# Nanobody mutations against a DUF5071 domain-containing protein from Planctomycetia

Target sequence: MTIDDDLIIRSKFDCEKVDRLIQRGYPAVAAHIPNMFQWLQDMNWPVAKKLAPFLLSIGEPICPEIRRVFDGDDPIWKYWVIVVLLTQLPPELVQPFRPDLERLATSPTPAEQAELLDEAAADLLDQLDSAPN

Starting nanobody, numbered sequentially along the chain: QVQLVESGGGLVQPGRSLRLSCAASGYLFRVLPMAWYRQAPGKQRELVASINRRGHTNYADSVKGRFTISRDNGKNTVYLQMNSLKPEDTAVYYCNVLYLDYWGQGTQVTVSS

Backbone model:
Amino acid sequence: MTIDDDLIIRSKFDCEKVDRLIQRGYPAVAAHIPNMFQWLQDMNWPVAKKLAPFLLSIGEPICPEIRRVFDGDDPIWKYWVIVVLLTQLPPELVQPFRPDLERLATSPTPAEQAELLDEAAADLLDQLDSAPN
Amino acid sequence: QVQLVESGGGLVQPGRSLRLSCAASGYLFRVLPMAWYRQAPGKQRELVASINRRGHTNYADSVKGRFTISRDNGKNTVYLQMNSLKPEDTAVYYCNVLYLDYWGQGTQVTVSS
């Protein structure tokens, strides 16, 4: 699948493009997943509110972008990815992120602690540990 | 999975007060953004108030100064204190995890003479 330049989201208010992406669906929009992830940096953005449930519905194919967020340096983006994606994905898809969650819970940077990533990560680990096998 | 149970609704006269409660079960409550929505007959569901993980609140213009959202992370509970109630506040009130599709069953508030 290739990028459709007319479907690149360029504004936090561009909900018409988000609606068109959702209408086309996965796998047709697979090449747009990285662009869609950029707009989860603030869930207050109108585009983010529409994108999060759509990305969640795709499932495993979004995990490489989750990895890129966790490898990066944006604590607010990590917070939202935990809250709107990782809490709802099947536990088996979350397990590869356990080392990242453990680091956040025990050794947060000051910026990460200011965003409550240590608490969010600890609580998500508790959720994972309580899930039925 | 987060489960939400609202309570505290009822029939009250204009100018009176009610306090709604939302008991949450599940993980991550203390870091989840929480909200109250309401839906009046024939209208779309609308955001009434929200409270983020740090306790910052937002309110619909129609309720500012009359309604207060609060949270008690020790009890996994969100509250909506509703003062100076008006007939136009009549609606089913829903607790919600903001930006997620976790909703309670709703509690009816009726403001009438």
């Amino acid at each position: 699948m290739t990028i459709d330049d007319d479907l690149i989201i360029r504004s936090k208010f561009d909900c018409e493009k988000v609606d068109r992406l959702i209408q086309r669906g996965y796998p047709a929009v697979a090449a747009h997943i990285p662009n869609m992830f950029q707009w989860l940096q603030d869930m207050n953005w109108p585009v983010a509110k529409k994108l999060a449930p759509f990305l969640l519905s795709i499932g495993e194919p979004i995990c490489p972008e989750i990895r890129r967020v966790f490898d990066g340096d944006d604590p607010i983006w990590k917070y939202w990815v935990i809250v709107v994606l990782l809490t709802q994905l099947p536990p088996e898809l979350v397990q590869p992120f356990r080392p990242d969650l453990e680091r956040l819970a025990t050794s947060p940077t000051p910026a990460e602690q200011a965003e409550l990533l240590d608490e969010a990560a600890a609580d998500l680990l508790d959720q994972l540990d309580s899930a039925p096998n | 999975q987060v489960q939400l149970v609202e309570s505290g609704g009822g029939l009250v006269q204009p100018g009176r007060s009610l306090r709604l409660s939302c008991a949450a079960s599940g993980y991550l409550f203390r870091v989840l953004p929480m909200a109250w929505y309401r839906q009046a007959p024939g209208k779309q569901r609308e955001l009434v108030a929200s409270i983020n993980r740090r306790g910052h609140t937002n309110y619909a213009d129609s309720v500012k100064g009359r309604f207060t959202i609060s949270r008690d992370n020790g009890k996994n509970t969100v509250y909506l204190q509703m003062n100076s109630l008006k007939p136009e506040d009549t609606a089913v009130y829903y607790c919600n995890v903001l930006y997620l599709d976790y909703w309670g069953q709703g509690t009816q508030v009726t403001v009438s003479s």

All structures and binding effects described here come from computation rather than measurement.

## Round 1

If we introduce Arg53 to His and Asn58 to Asp into the nanobody's CDR2, we see weaker predicted binding than for the starting design. His53 still touches the target's Tyr79 and Leu116 and forms hydrogen bonds with Tyr79 and Glu115, but arginine's salt bridge to Glu115 is gone. Position 58 has no stable target contact in either form. The lost charge pair is a plausible cause, although the mutations are not separated. The starting design remains the current lead.

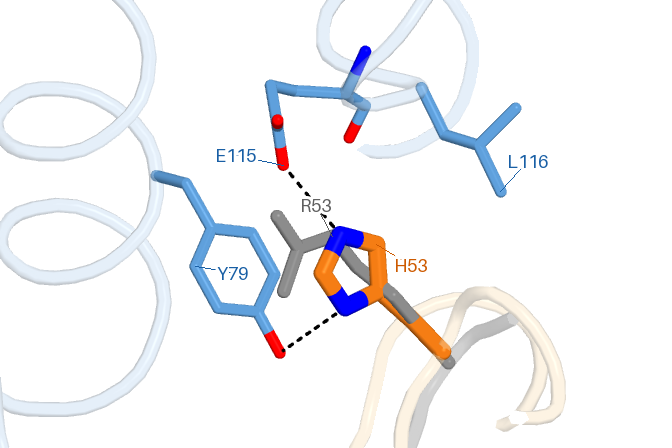
Arg53 to His beside target Tyr79, Glu115 and Leu116, with the old side chain in gray, the new one in orange and target residues in blue. Throughout, dashed lines are the polar contacts of just the one model drawn; some don't hold up in repeat predictions, and the text doesn't count them.

## Round 2

The variant assessed here carries Tyr99 to Trp and Tyr102 to Phe in CDR3, and its predicted binding is much weaker than the current lead's. Trp99 keeps tyrosine's contacts with the target's Met43, Asn44, Lys49 and Trp80 but loses the hydrogen bond to Asn44. Phe102 still rests against target Gln88. These modest changes do not readily explain so large a drop, though the bulkier indole may fit poorly.

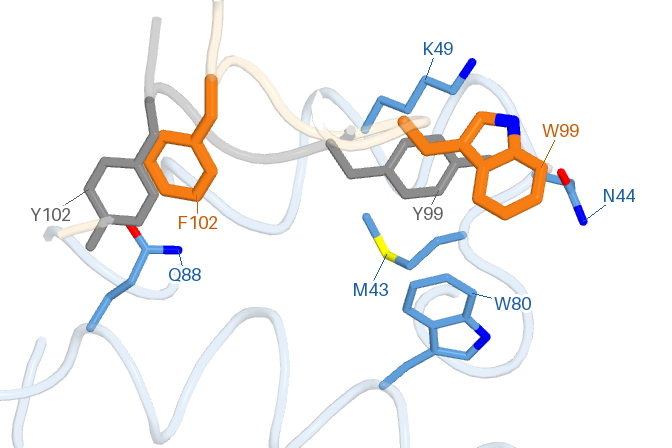
Tyr99 to Trp and Tyr102 to Phe, with target Met43, Asn44, Lys49, Trp80 and Gln88.

## Round 3

In the variant with Arg30 to Ser and Arg54 to Gln, predicted recognition of the target is far poorer than in the current lead. Arg30, in CDR1, normally forms salt bridges with the target's Glu119 and Asp123, while Arg54, in CDR2, pairs with Glu115. The variant cannot be placed reliably, so its contacts are unknown. Removing positive charge opposite this acidic surface probably accounts for the loss.

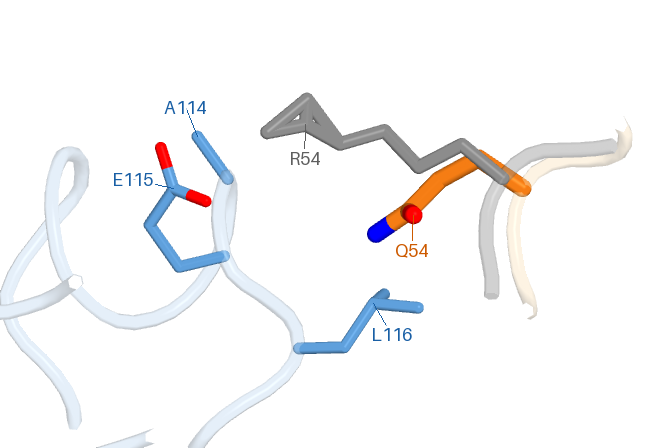
Arg54 to Gln, superimposed on the earlier design's pose, near target Ala114, Glu115 and Leu116.

## Round 4

In terms of predicted binding, Pro33 to Ala with Arg53 to His is a large step backward from the current lead. In CDR1, Pro33 lies against the target's Trp80, whereas the smaller alanine only grazes Tyr79. His53 again lacks the salt bridge to Glu115, and binder Arg30 loses its own to Asp123. The drop exceeds that of round 1, suggesting that proline's ring contributes through packing or loop rigidity.

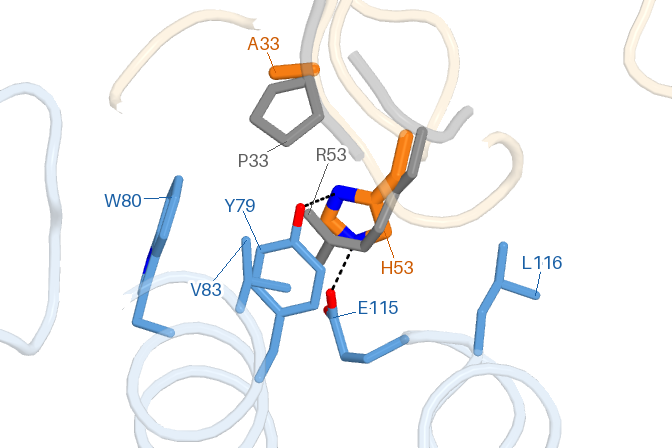
Pro33 to Ala and Arg53 to His, with target Tyr79, Trp80, Val83, Glu115 and Leu116.

## Round 5

If we introduce Arg53 to Tyr together with Tyr99 to Trp, the model gives much looser binding and no trustworthy arrangement of the complex. Neutral tyrosine cannot replace Arg53's salt bridge to target Glu115, and tryptophan adds bulk where Tyr99 meets target Met43, Asn44, Lys49 and Trp80. Either mutation could be responsible.

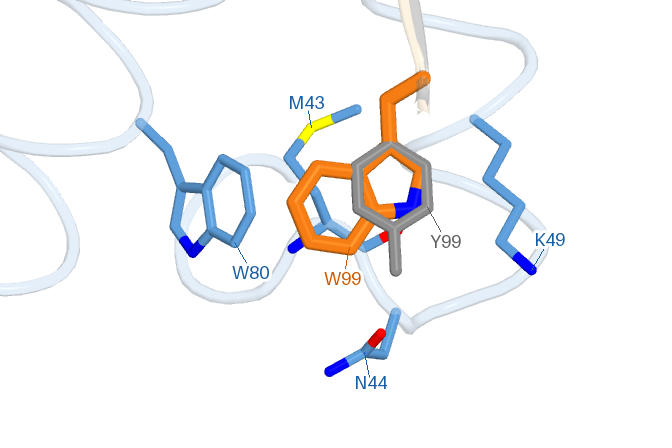
Tyr99 to Trp, superimposed on the earlier design's pose, near target Met43, Asn44, Lys49 and Trp80.

## Round 6

Here the Leu28 to Gln variant is assessed, and its computed binding is far weaker than the current lead's. Leu28, in CDR1, nestles against Thr87, Asp123 and Leu124 on the target's helices. Glutamine retains only a glancing contact with Asp123, and neighboring binder Tyr27 loses its hydrogen bond to Ser130. This single mutation suggests that a polar amide is poorly suited to the spot leucine fills.

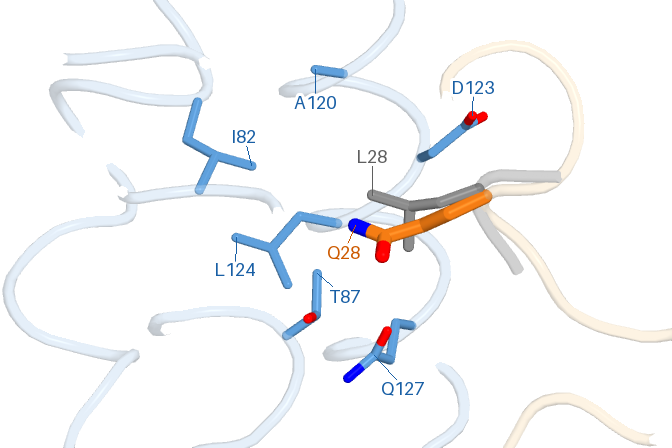
Leu28 to Gln among target Ile82, Thr87, Ala120, Asp123, Leu124 and Gln127.

## Round 7

With Arg30 to Leu and Tyr102 to Ile, modelled recognition of the target falls well below that of the current lead, and the binding orientation is uncertain. Leucine has no charge to offer the target's Glu119 and Asp123, and isoleucine removes the ring that lies against Gln88. The result echoes round 3, although neither round isolates position 30.

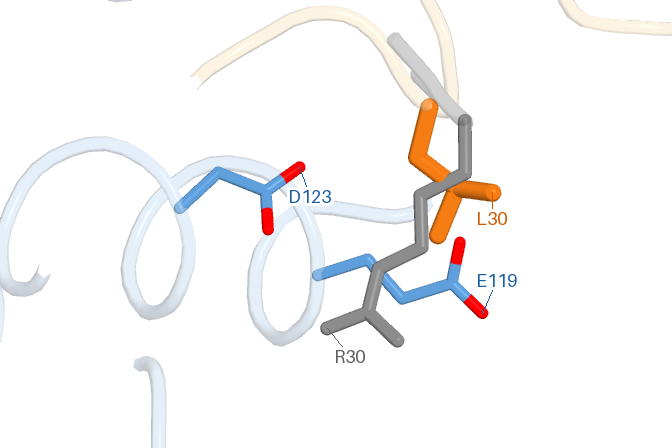
Arg30 to Leu, with target Glu119 and Asp123.

## Round 8

For predicted binding, Tyr99 to Met with Leu100 to Ile is a major setback relative to the current lead. Methionine takes away the flat ring beside target Trp80, while isoleucine moves the branch point of the side chain that meets target Val84 and Gln88. No dependable pose emerges to show new contacts, but hydrophobicity alone seems insufficient at this CDR3 pair.

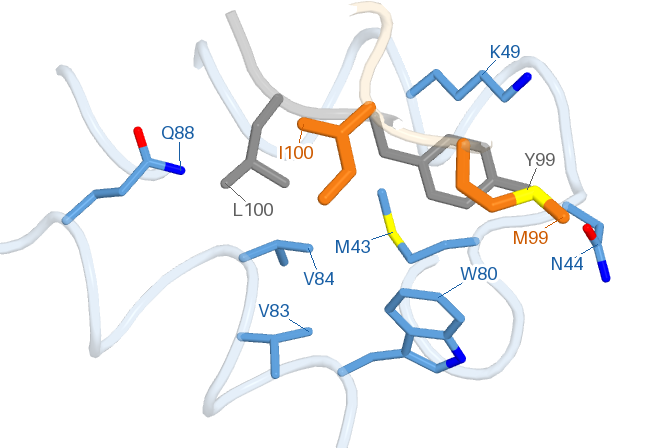
Tyr99 to Met and Leu100 to Ile, with target Met43, Asn44, Lys49, Trp80, Val83, Val84 and Gln88.

## Round 9

If we introduce Leu28 to Val, we see much looser predicted binding. Valine touches the target's Asp123 but no longer reaches Thr87 or Leu124, and binder Tyr27 loses its contact with Asp126 and its hydrogen bond to Ser130. Together with round 6, this implies that position 28 needs both leucine's length and its nonpolar character, perhaps partly to hold the adjacent residue in place.

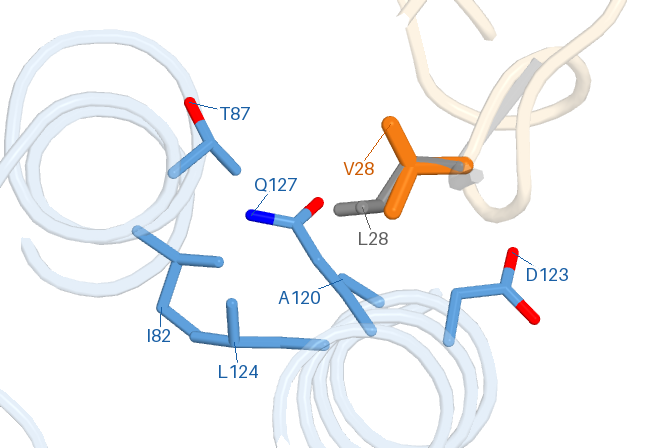
Leu28 to Val among target Ile82, Thr87, Ala120, Asp123, Leu124 and Gln127.

## Round 10

The variant under assessment combines Tyr99 to Leu with Tyr102 to Gly, and it is predicted to bind far more weakly than the current lead. CDR3 gives up the rings that face target Trp80 and Gln88, and glycine may also loosen the backbone. The complex is too uncertain to assign contacts or divide the loss between the mutations.

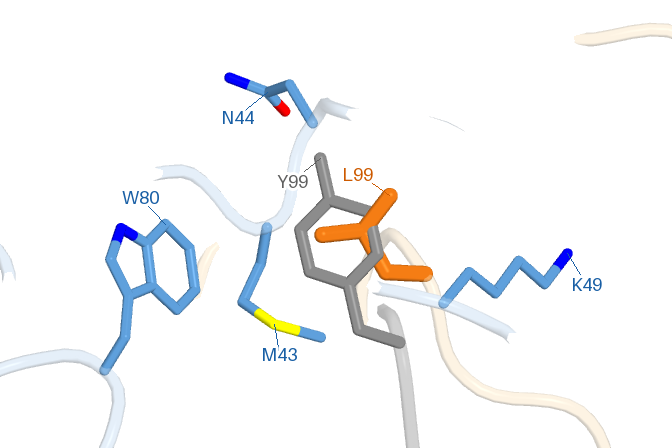
Tyr99 to Leu, with target Met43, Asn44, Lys49 and Trp80.

## Round 11

In the Leu100 to Val variant, predicted recognition is poorer than in the current lead. Valine keeps the contacts with target Val84 and Gln88 and adds Val83. Elsewhere, binder Leu28 gains contact with Ala120, while Arg30 loses its packing against Glu119. The contacts do not clearly explain the decline, though the shorter side chain may fill the site less snugly.

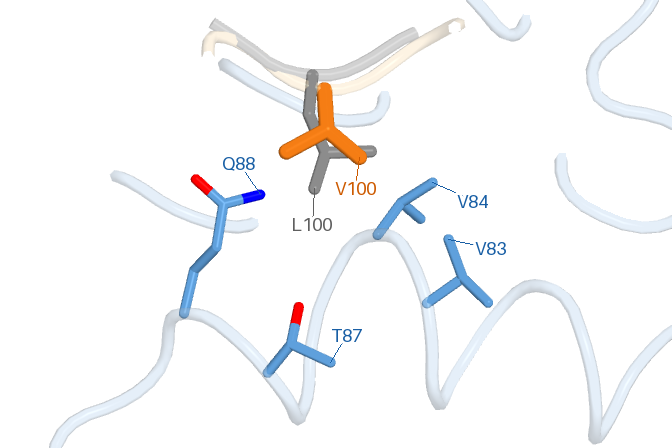
Leu100 to Val beside target Val83, Val84, Thr87 and Gln88.

## Round 12

In terms of predicted binding, Tyr27 to Lys is an improvement over the current lead. Tyr27, in CDR1, lies against the target's Asp126 and Gln127 and donates or accepts a hydrogen bond at Ser130. Lysine gives up that bond but keeps the Asp126 and Gln127 contacts and forms a salt bridge with Asp126. Binder Leu28 also gains contact with Gln127, and Leu32 with Val83. Better charge complementarity with the acidic helix likely explains the gain, and this variant becomes the current lead.

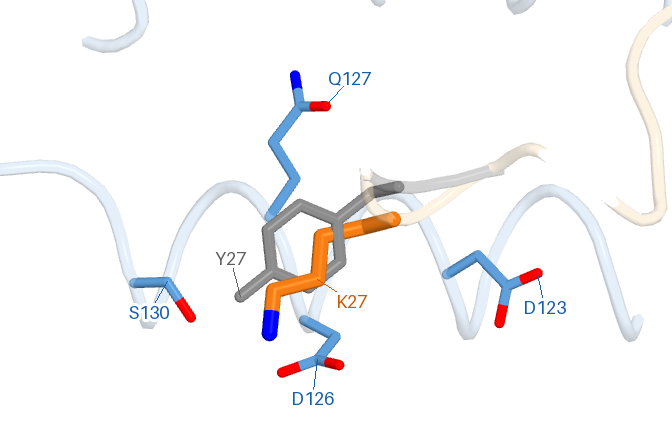
Tyr27 to Lys beside target Asp123, Asp126, Gln127 and Ser130.

## Round 13

If we introduce Leu32 to Phe and Tyr99 to Phe, we see tighter predicted binding. In CDR1, Phe32 keeps leucine's contact with target Val83 and extends to Thr87. Phe99 still meets Met43, Asn44, Lys49 and Trp80 without the hydrogen bond to Asn44, so that bond appears dispensable and is unlikely to explain round 2 by itself. Fuller nonpolar packing may drive the gain, but neither mutation is tested alone. Both pass into the current lead.

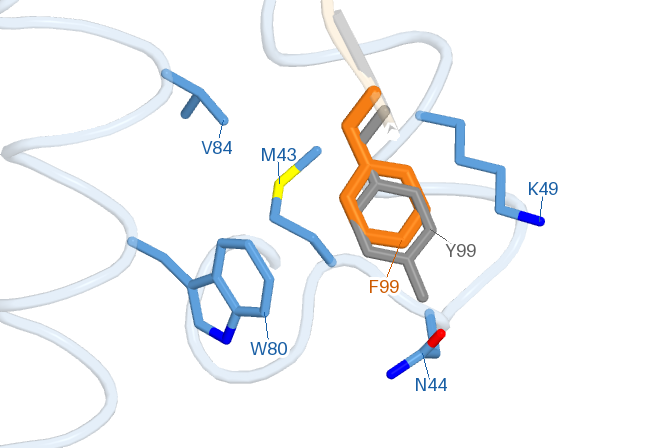
Tyr99 to Phe, with target Met43, Asn44, Lys49, Trp80 and Val84.

## Round 14

It is the variant with Lys27 to Tyr and Arg53 to His that is assessed here, and its predicted binding is much weaker than the current lead's. The restored tyrosine makes no lasting target contact, forfeiting the salt bridge to Asp126. His53 forms hydrogen bonds with target Tyr79 and Glu115 but no salt bridge, and binder Arg30 loses its pairing with Asp123. Neutral contacts again seem a poor substitute for charge.

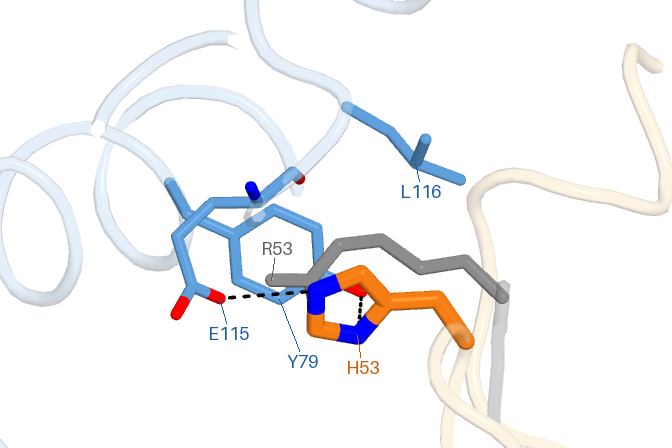
Arg53 to His beside target Tyr79, Glu115 and Leu116.

## Round 15

In the variant with Val31 to Leu and Arg54 to Lys, computed recognition is improved over the current lead. In CDR1, Leu31 keeps the backbone hydrogen bond to target Tyr79 and the contact with Ala120, while trading Asp123 for nonpolar Val83. Lys54 preserves arginine's salt bridge to Glu115 and hydrogen bond to the Ala114 backbone, and now also packs against Glu115. Binder Lys27 gains a hydrogen bond to Ser130. Closer packing with the charge retained is a plausible reason, and both mutations join the current lead.

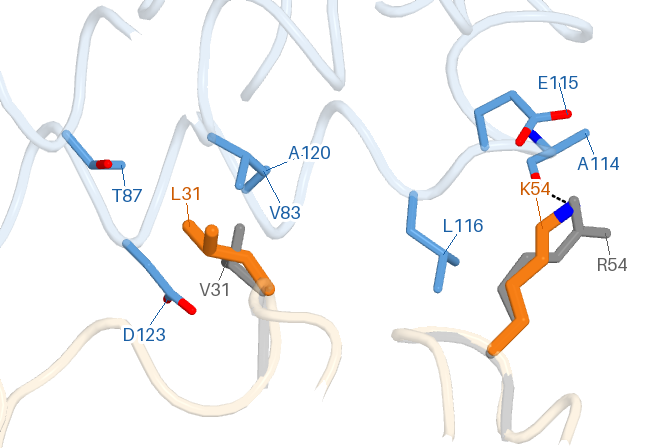
Val31 to Leu and Arg54 to Lys, with target Val83, Thr87, Ala114, Glu115, Leu116, Ala120 and Asp123.

## Round 16

In terms of predicted binding, Lys54 to Thr with Leu100 to Asn is a large step backward from the current lead. Short, neutral Thr54 loses the interactions with target Glu115 and Ala114 and merely brushes Leu116. Asn100 forms a hydrogen bond with Gln88 but leaves Val84, and binder Phe32 loses contact with Val83. The new polar contact apparently cannot offset the lost charge and packing, so neither mutation is kept.

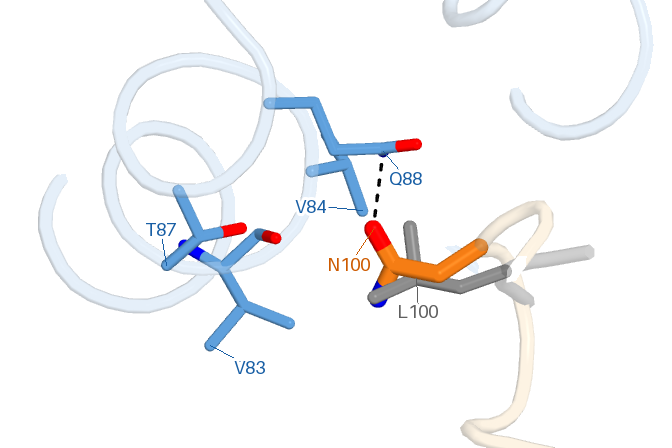
Leu100 to Asn beside target Val83, Val84, Thr87 and Gln88.

## The resulting design and the target's preferences

The best design is the lead from round 15, carrying Tyr27 to Lys, Val31 to Leu, Leu32 to Phe, Arg54 to Lys and Tyr99 to Phe. It is predicted to bind far better than the start, with a confidently modelled interface.

Final sequence: QVQLVESGGGLVQPGRSLRLSCAASGKLFRLFPMAWYRQAPGKQRELVASINRKGHTNYADSVKGRFTISRDNGKNTVYLQMNSLKPEDTAVYYCNVLFLDYWGQGTQVTVSS

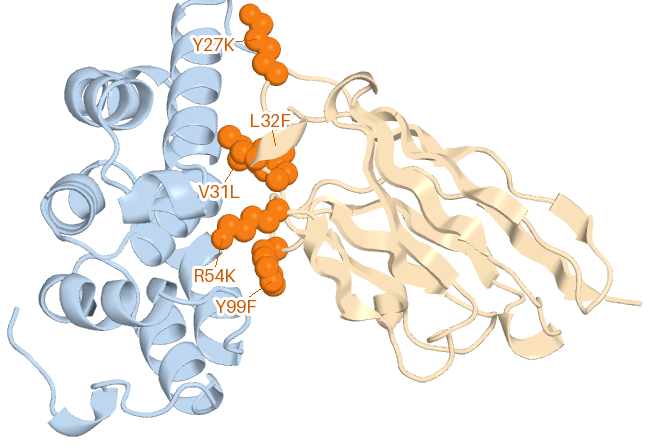
The whole final complex, with the target in pale blue, the binder in pale orange and side chains that differ from the start as orange spheres.

The predictions favor long, positively charged side chains along the target's acidic stretch: binder Lys27 opposite Asp126, Arg30 opposite Glu119 and Asp123, and Arg53 and Lys54 opposite Glu115. Only at position 27 is the effect isolated by a single mutation.

They also favor well-fitted nonpolar residues against the target's helices: binder Leu28 at Thr87, Leu31 and Phe32 at Val83, Pro33 at Trp80, and Leu100 at Val84. Position 99 appears to prefer a six-membered aromatic ring near target Trp80, with the hydroxyl optional, and Tyr102 is best retained beside target Gln88.

The changes to avoid, according to the predictions, are neutralizing the basic positions and shortening Leu28 or Leu100 or making them polar. Tryptophan or aliphatic residues at position 99, alanine at 33 and replacements of Tyr102 also accompany weaker predicted binding, though always alongside another mutation.